# Fitting a minibinder to an ester cyclase

The site on this ester cyclase from Draconibacterium posed a mixed chemical problem. Its strands and a neighbouring helix presented aromatic and aliphatic side chains among charged and polar groups, so a partner had to cover nonpolar surface while replacing the hydrogen bonds that buried polar atoms would otherwise make with water.

The target sequence, possibly one domain of the protein, was: MLETAEFKHLKEQESRNKKLIEHYYDELWNKRNGTVLDECLAPDVVYGTPNMTRNGVGEYRNLYQMYASAFGQSQVEILDLIVSNDRVFSRVLFSCVHTGELDGIPASGKAVKMQAFTAFRIANGKIVDEYELFDELGMLQQIGMELHMKDAVN

The starting minibinder, of 94 residues, was: GKSDEEAIRFLLSALDSDFAKKFARLLRAVKVDDDEDVDEFKDLLKKSQKIMANMMYQMVRDPNPKVEIDDKDINILAKAIKLKKNVTLEPKKN

Folding the sequences together gives this model.
């Protein structure tokens, strides 16, 4: 059975989207090349986490610079990458070292490993939407914070 | 705490508004035992993250997903939010 022109176009789009996300992760975190943001992100990209939203590549660059200055020796490994139409879901493992200040927490020198789950939407070869979920409490524990139960109610 | 609740509501509403309604009801009703500890919270948080990651995966697969999230999973999300209010994060001391 022959594939339709629409199906071939979709498969080619999904292949390009897969390569875009792989290139994005590798350049940004393995090579620590921040210029990839202009290459891969739409100028009006929306980035979100449960705690915040950033609008536009300029705001996203500021966020990247903050994390890149706090965490050195970064590496990212793609554990799962699911591509469907104009959307991509990724599960990645970040590995890095806490070499700079993060939100008032002085550099600890400690190694950090954490997984992140990210949903992307891609339009015209650019990331237009990114929503990321990662274990922030686990990261903070690795750099020297502790979890405590509040005083019990008697 | 509030931002985590907002993220869960967003994901649940994107899949099915009935899930968001169940979550809101369970969040109001769920009680956290006095003998819950940090290890139980960490386990609950791990489970919650897996549930949320699956919701994100389903949203990518189909913009109108027919996702089955059972009541047990929604209860885990509600418990995690409730128990998080009883947890603090402090610098480790010598």
């Amino acid at each position: 059975m022959l594939e339709t022109a629409e199906f071939k176009h979709l498969k080619e789009q999904e292949s390009r989207n897969k390569k875009l996300i792989e290139h994005y992760y590798d350049e940004l975190w393995n090579k620590r090349n921040g210029t990839v943001l202009d290459e891969c992100l739409a100028p009006d990209v929306v980035y979100g986490t449960p705690n915040m939203t950033r609008n536009g590549v300029g705001e996203y660059r500021n966020l990247y610079q903050m994390y890149a200055s706090a965490f050195g020796q970064s590496q990212v490994e793609i554990l799962d990458l699911i591509v469907s139409n104009d959307r991509v879901f990724s599960r990645v493992l970040f590995s890095c070292v806490h070499t700079g200040e993060l939100d008032g927490i002085p550099a600890s020198g400690k190694a950090v490993k954490m997984q992140a789950f990210t949903a992307f939407r891609i339009a015209n070869g650019k990331i237009v939407d990114e929503y990321e979920l990662f274990d922030e409490l686990g990261m903070l524990q690795q750099i020297g914070m502790e979890l405590h139960m509040k005083d019990a109610v008697n | 705490g509030k931002s985590d609740e907002e993220a869960i509501r967003f994901l649940l509403s994107a899949l099915d508004s009935d899930f968001a309604k169940k979550f809101a009801r369970l969040l109001r009703a769920v009680k956290v035992d006095d003998d819950e500890d940090v290890d139980e919270f960490k386990d609950l948080l791990k489970k919650s993250q897996k549930i949320m990651a699956n919701m994100m995966y389903q949203m990518v697969r189909d913009p109108n997903p027919k996702v089955e999230i059972d009541d047990k999973d929604i209860n885990i999300l509600a418990k995690a939010i409730k128990l998080k209010k009883n947890v603090t994060l402090e610098p480790k001391k010598n």

All structures and binding effects described here were computed, not measured.

In the starting model, the binder's helix 3 lay across target Phe89, Phe117 and Leu133, while its terminal strand paired with the target backbone between Gly144 and Lys150. Each step applied several edits to the best design so far, called the baseline, and was compared with it. Residues belong to the binder unless assigned to the target.

Step 1. A14K/E36L/N86L/E90K altered Ala14, which had no lasting contact, loop residue Glu36, which grazed target Met149, and Asn86 and Glu90, whose backbones bonded to target Lys150 and Glu146. Predicted binding was improved, and all four edits entered the baseline. The contacts at these positions stayed the same, including position 90's packing against target His148, and so did not explain the gain.

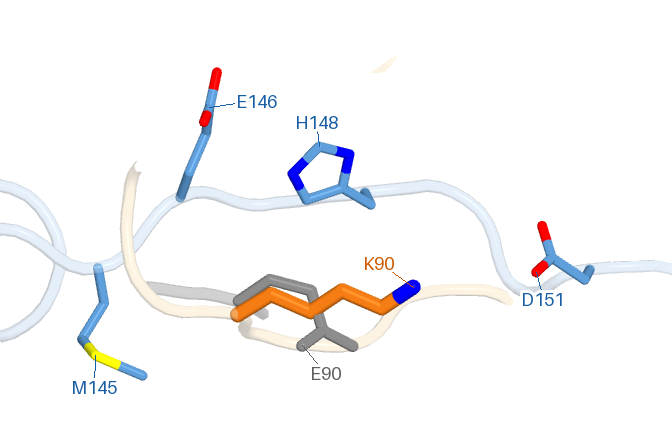
E90K, with the old side chain gray, the new one orange, and target Met145, Glu146, His148 and Asp151 blue. Throughout, dashed lines are the polar contacts of just the one model drawn; the text goes by what most predictions agree on, which may be fewer bonds.

Step 2. F41K/K42E/L89F/K90E changed helix 3 residues Phe41 and Lys42, both against target Leu147. In the strand, it replaced Leu89, nestled among target Leu137, Leu140, Met145 and Leu147, and Lys90, beside target His148. The variant came out behind in the prediction. Glu42 gained a hydrogen bond to target Gln141, but Val38 lost target Leu147. Placing charged Lys41 against nonpolar side chains may have been costly.

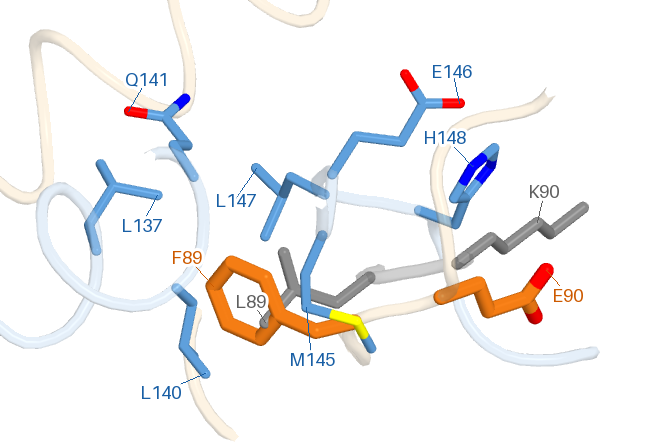
L89F/K90E near target Leu137, Leu140, Met145, Leu147 and His148.

Step 3. L36F/M59F/K85L replaced Leu36 and Met59, which only brushed target Met149 and Arg87 respectively, and Lys85, whose backbone bonded to target Lys150. Predicted binding was reduced. Both phenylalanines packed against those neighbours and the backbone bond survived, although Ser3 lost its hydrogen bond to target Asn51. The contacts at the edited positions offered no clear cause.

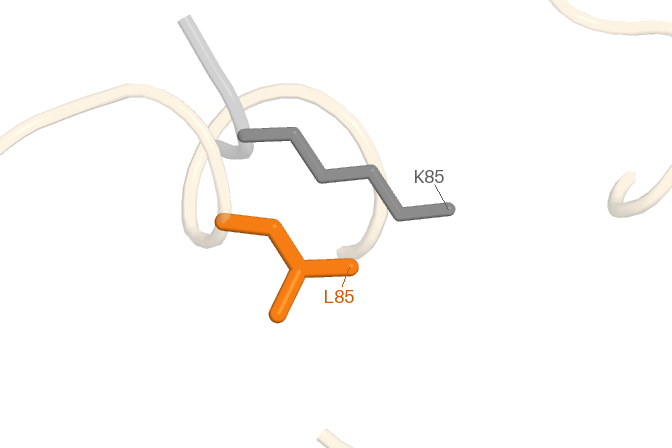
K85L, with no target residue near enough to be drawn.

Step 4. V60A/L86M/V87K involved Val60, seated on target Arg87, Val88 and Phe89, Leu86, backbone-bonded to target Lys150, and Val87, against target Leu147. These edits were predicted to impair binding severely, and the binder could no longer be placed reliably. Alanine may have left a gap beneath helix 3, or lysine may have suited the strand's nonpolar contact poorly.

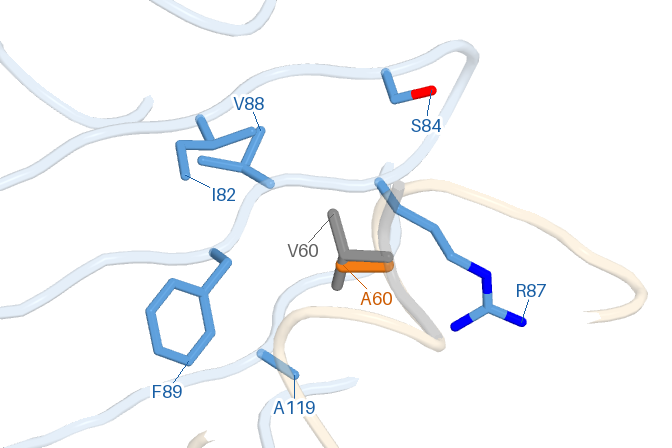
V60A near target Ile82, Arg87, Val88, Phe89 and Ala119.

Step 5. S3F/K85L/L86I/L89M changed Ser3, hydrogen-bonded to target Pro50 and Asn51, the helix 4 residues bonded to target Lys150, and Leu89 in the target's leucine-rich patch. The design fell behind in the prediction. Met89 kept the leucine's partners, but Phe3 exchanged hydrogen bonds for packing, and Arg61 lost its bond to target Ser84. The polar losses possibly outweighed the added packing.

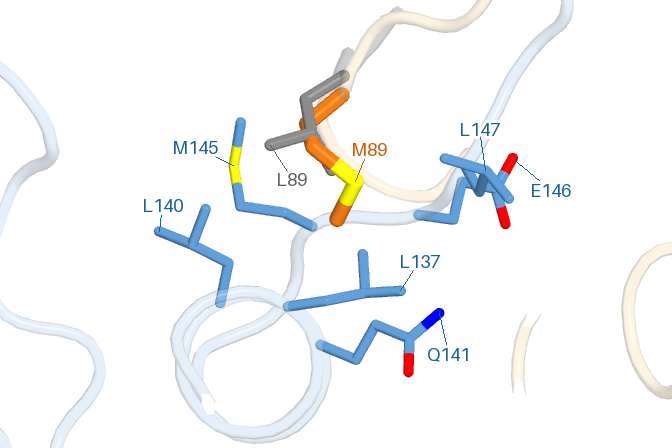
L89M among target Leu137, Leu140, Met145 and Leu147.

Step 6. K42L/A53K/R61E/L89K replaced Lys42 beside target Leu147, Ala53 against target Phe117, Arg61 with its backbone bond to target Ser84, and Leu89 in its nonpolar patch. Predicted binding was greatly reduced, with no dependable arrangement of the complex. Lysine at 53 or 89 was a likely cause, since burying a charge strips away its water.

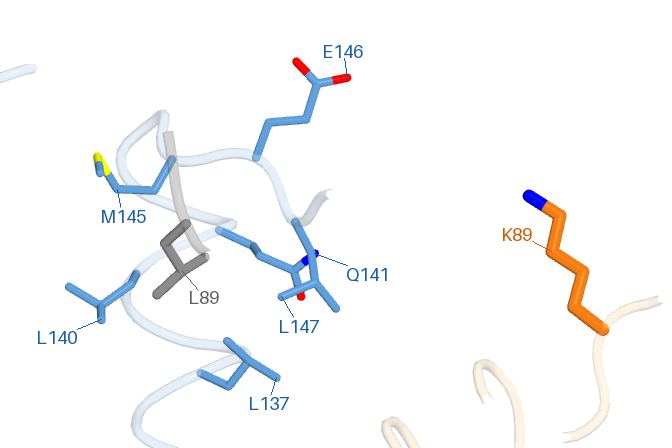
L89K, laid onto the baseline pose, near target Leu137, Leu140, Met145 and Leu147.

Step 7. L36Q/V38L/V60L altered Leu36, at the fringe of target Met149, and lengthened two helix 3 valines: Val38, on target Leu147, His148 and Met149, and Val60, on target Arg87, Val88 and Phe89. The variant came out far behind in the prediction, and its position was uncertain. Both valine replacements were still nonpolar, which suggested that shape mattered at one or both sites.

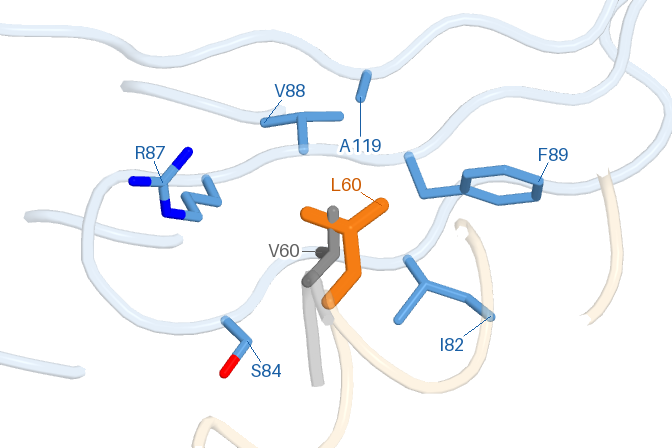
V60L beside target Arg87, Val88, Phe89 and Ala119.

Step 8. A53L/V60T/V87S/P91S changed Ala53 and Val60, which met target Phe117 and Phe89 respectively, and Val87 and Pro91, which met target Leu147 and Met145. Predicted binding dropped sharply, and no trustworthy complex emerged. Hydroxyl groups may have been poor substitutes at nonpolar contacts, and Leu53 may have crowded the target's ring.

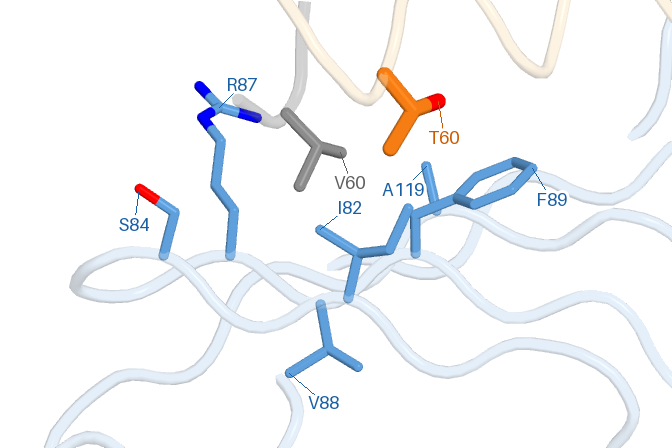
V60T near target Ile82, Arg87, Val88 and Phe89.

Step 9. L36E/V60Q/L86F/V87D replaced Leu36 near target Met149, Val60 on the target strand around Val88, Leu86 at target Lys150, and Val87 on target Leu147. The edits were predicted to impair binding greatly, leaving the binding geometry unresolved. Polar glutamine and charged aspartate probably could not reproduce the valines' packing, although neither was tested alone.

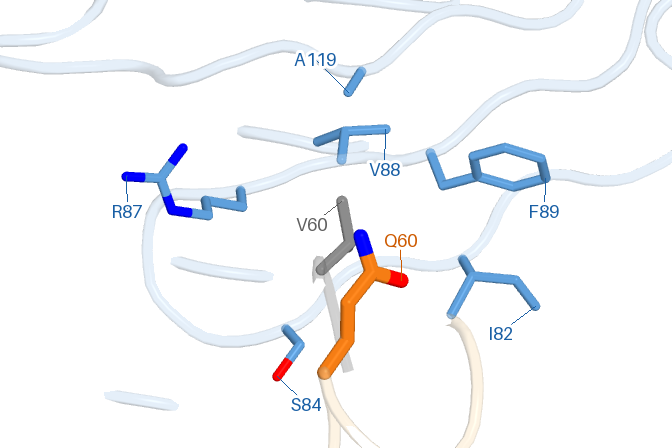
V60Q, laid onto the baseline pose, near target Arg87, Val88 and Phe89.

Step 10. L11F/M56L/M59Y changed Leu11 in helix 1, which had no persistent contact, and two helix 3 methionines. Met56 lay on target Phe89, Thr118, Ala119, Tyr131 and Leu133, while Met59 skimmed target Arg87. Predicted binding was greatly improved, and this variant became the baseline. Phe11 reached target Gly48, Thr49, Pro50, Tyr131 and Glu132, and Leu56 sat on target Phe89, Phe117, Ala119 and Tyr131. Tyr59 packed against target Arg87, Ala119 and Tyr131, with a backbone hydrogen bond to that arginine. Ile8 gained a backbone bond to target Pro50, although the bonds from Ser3 to target Asn51 and Arg61 to target Ser84 were lost. The rings probably helped helices 1 and 3 close around target Tyr131, but no single edit could be credited.

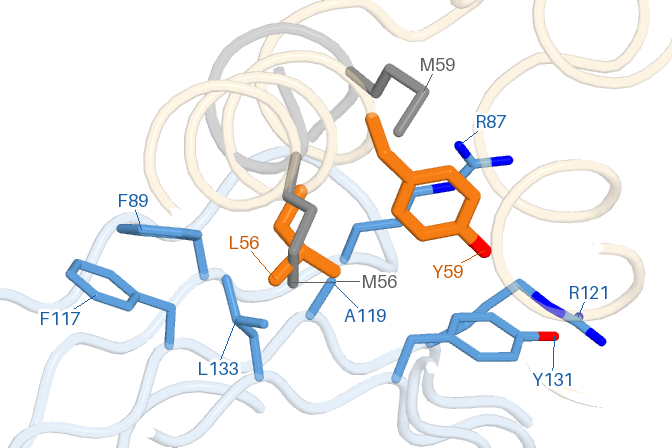
M56L/M59Y among target Arg87, Phe89, Phe117, Ala119 and Tyr131.

Step 11. A7K/K50E/L89W replaced Ala7, on target Asn51 and Met52, Lys50, which lacked a regular partner, and Leu89, now on target Leu140, Met145, Glu146 and Leu147. Predicted binding was essentially unchanged, so the baseline was kept. Trp89 additionally reached target Leu137 and Gln141, but Gln49 lost its hydrogen bond to target Asp135 and Phe10 left target Val46. The patch apparently had room for a large ring, with gains and losses perhaps cancelling.

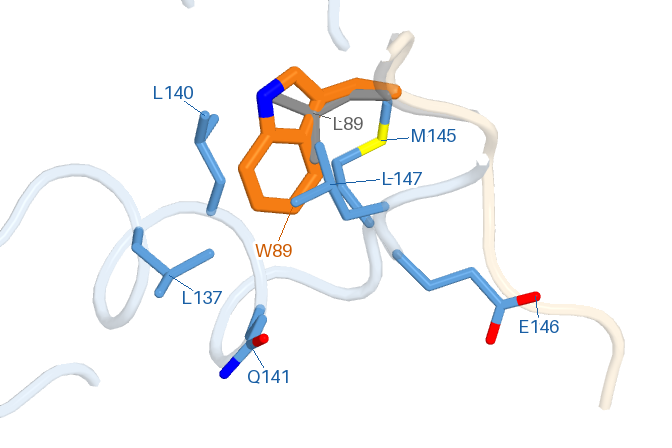
L89W near target Leu137, Leu140, Gln141, Met145 and Leu147.

Step 12. F10Y/M52N/Y59L/V60T altered Phe10, on target Val46 and Thr53, Met52, on target Pro50 and Leu133, and Tyr59 and Val60, both touching target Arg87 and Ala119. The prediction put the variant far behind and gave it no settled placement. Added polarity at nonpolar contacts, loss of the Tyr59 ring, or both could have been responsible.

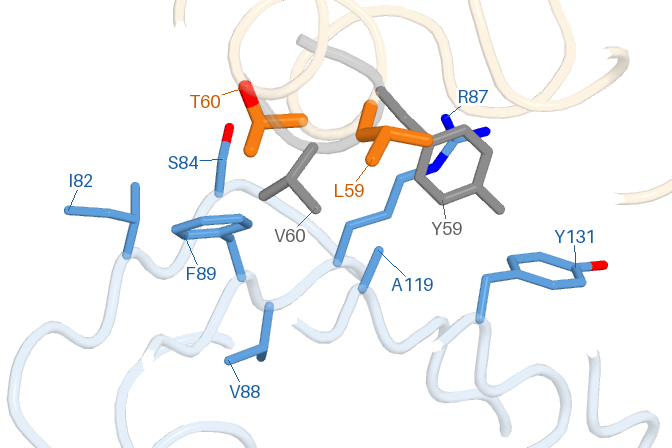
Y59L/V60T, laid onto the baseline pose, near target Arg87, Phe89, Ala119 and Tyr131.

Step 13. I8V/F11L/L56M/K90E shortened Ile8, which met target Pro50, and restored the starting residues in place of Phe11 and Leu56, both on target Tyr131, and Lys90, on target His148. Predicted binding was greatly reduced. Val8 lost the backbone bond, and Leu11 retained only target Tyr131, whereas Met56 still packed broadly. The loss therefore seemed to lie mainly in helix 1, and keeping Tyr59 did not prevent it.

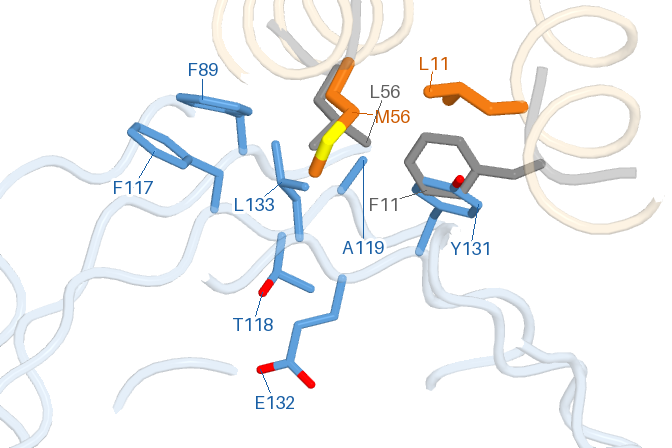
F11L/L56M near target Phe89, Phe117, Tyr131, Glu132 and Leu133.

Step 14. F23K/K42E/L89W replaced Phe23 in helix 2, which made no sustained target contact, Lys42 on target Leu147, and Leu89 in the patch around target Met145. The combination was predicted to impair binding severely. Glu42 and Trp89 both reached target Leu137 and Gln141, and Lys14 formed a salt bridge with target Asp129. However, Ile8 lost its backbone bond and Phe11 left target Gly48 and Thr49. Removing Phe23 may have disturbed the binder's own fold and shifted helix 1.

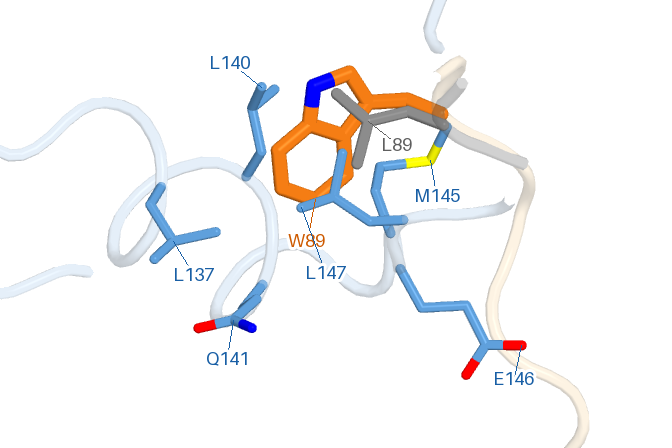
L89W beside target Leu137, Leu140, Gln141 and Met145.

Step 15. F10L/F41D/L89A reduced the size of Phe10, on target Val46 and Thr53, and of Phe41 and Leu89, which both touched target Leu147. The variant finished far behind in the prediction, without a credible bound structure. Less nonpolar coverage, together with a carboxylate facing a target leucine, was a plausible reason.

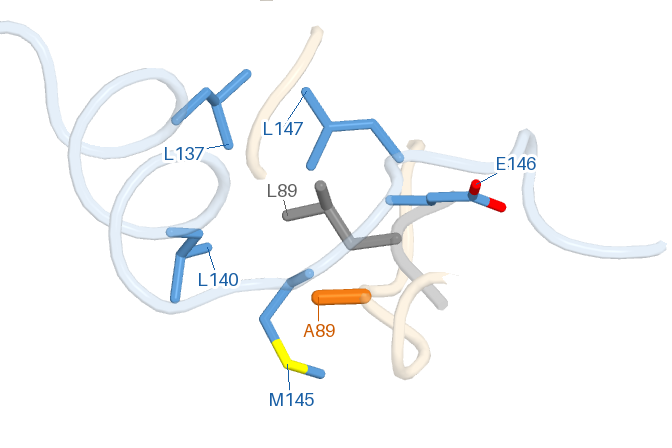
L89A near target Leu137, Leu140, Met145, Glu146 and Leu147.

Step 16. D4I/K14I/K92R changed Asp4, lightly touching target Pro50 and Asn51, Lys14, on target Tyr131, and loop residue Lys92, which met target Gly144 and Glu146. Predicted binding fell steeply. Arg92 gained a hydrogen bond to the backbone of target Gln141 but lay close to target Lys110. Ile14 kept its contact, yet Ala7, Ile8 and Phe10 each lost an interaction. Charge repulsion or a displaced helix 1 might have accounted for the result.

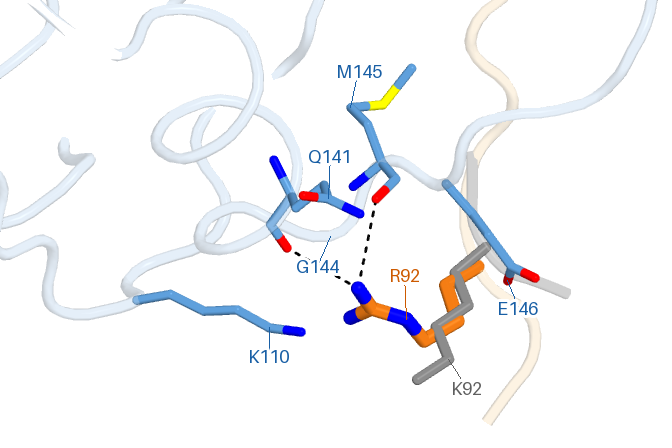
K92R near target Lys110, Gln141, Gly144 and Glu146.

Step 17. K42E/T88E/L89W replaced Lys42 and Leu89, both on target Leu147, and Thr88, which bonded to the backbone of target His148 and packed against target His148 and Lys150. The variant came out about level in the prediction, and the baseline stood. Glu42 and Trp89 again reached target Leu137 and Gln141, and Glu88 kept the backbone bond, while Gln49 lost its bond to target Asp135. Because K42E/L89W was tolerated here, F23K was the likeliest cause of the loss in step 14.

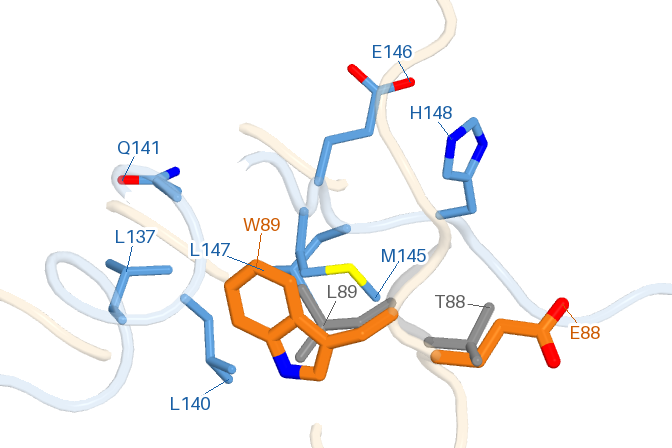
T88E/L89W near target Leu137, Gln141, Met145, Leu147 and His148.

Step 18. K31M/M52K/K84L altered Lys31, a loop residue without a stable target partner, Met52, on target Pro50 and Leu133, and Lys84, hydrogen-bonded to target Asn51. Predicted binding was greatly reduced, and the model could not seat the binder with confidence. A charge at the nonpolar contact of position 52, or loss of the Lys84 bond, may have been the cause.

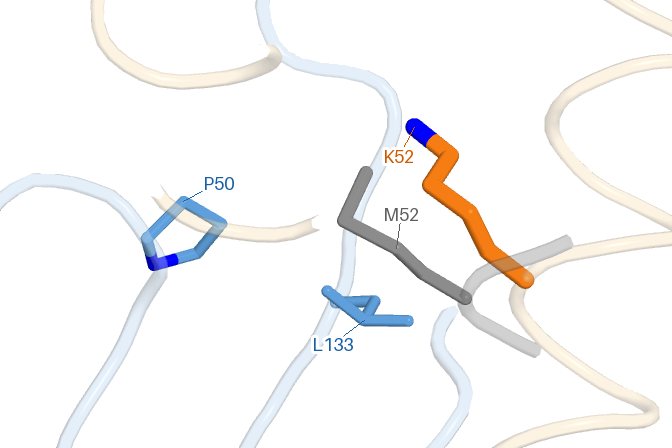
M52K beside target Pro50 and Leu133.

The best design was that of step 10, which carried L11F/A14K/E36L/M56L/M59Y/N86L/E90K. It came out far ahead of the start in the prediction, with a confidently modelled interface.

Its sequence was: GKSDEEAIRFFLSKLDSDFAKKFARLLRAVKVDDDLDVDEFKDLLKKSQKIMANMLYQYVRDPNPKVEIDDKDINILAKAIKLKKLVTLKPKKN

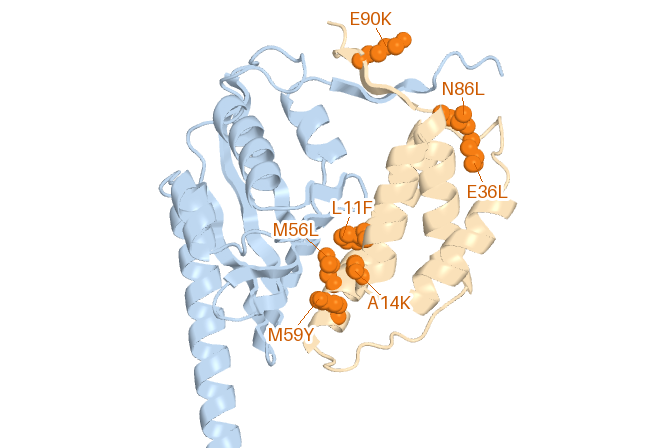
The whole final complex, with the target pale blue, the binder pale orange, and side chains that differ from the start as orange spheres.

The predictions favored a binder that surrounded target Tyr131 and covered the adjoining nonpolar surface, using aromatic residues at 11 and 59 with leucine at 56, supported by Ile8 and Phe10. Along helix 3 they favored nonpolar Phe41 and Met52, small Ala53, and valine at 60, where every variant with a smaller, larger or more polar residue fell far behind. The terminal strand paired through its backbone, with nonpolar residues at 87, 89 and 91 covering target Met145 and Leu147. Leucine sufficed at 89, and tryptophan was tolerated without a net gain.

The predictions disfavored charges at these nonpolar contacts, arginine at 92 near target Lys110, and lysine in place of Phe23, even though that residue lay outside the interface. Since the edits always came in groups, each of these preferences remained an inference from combinations.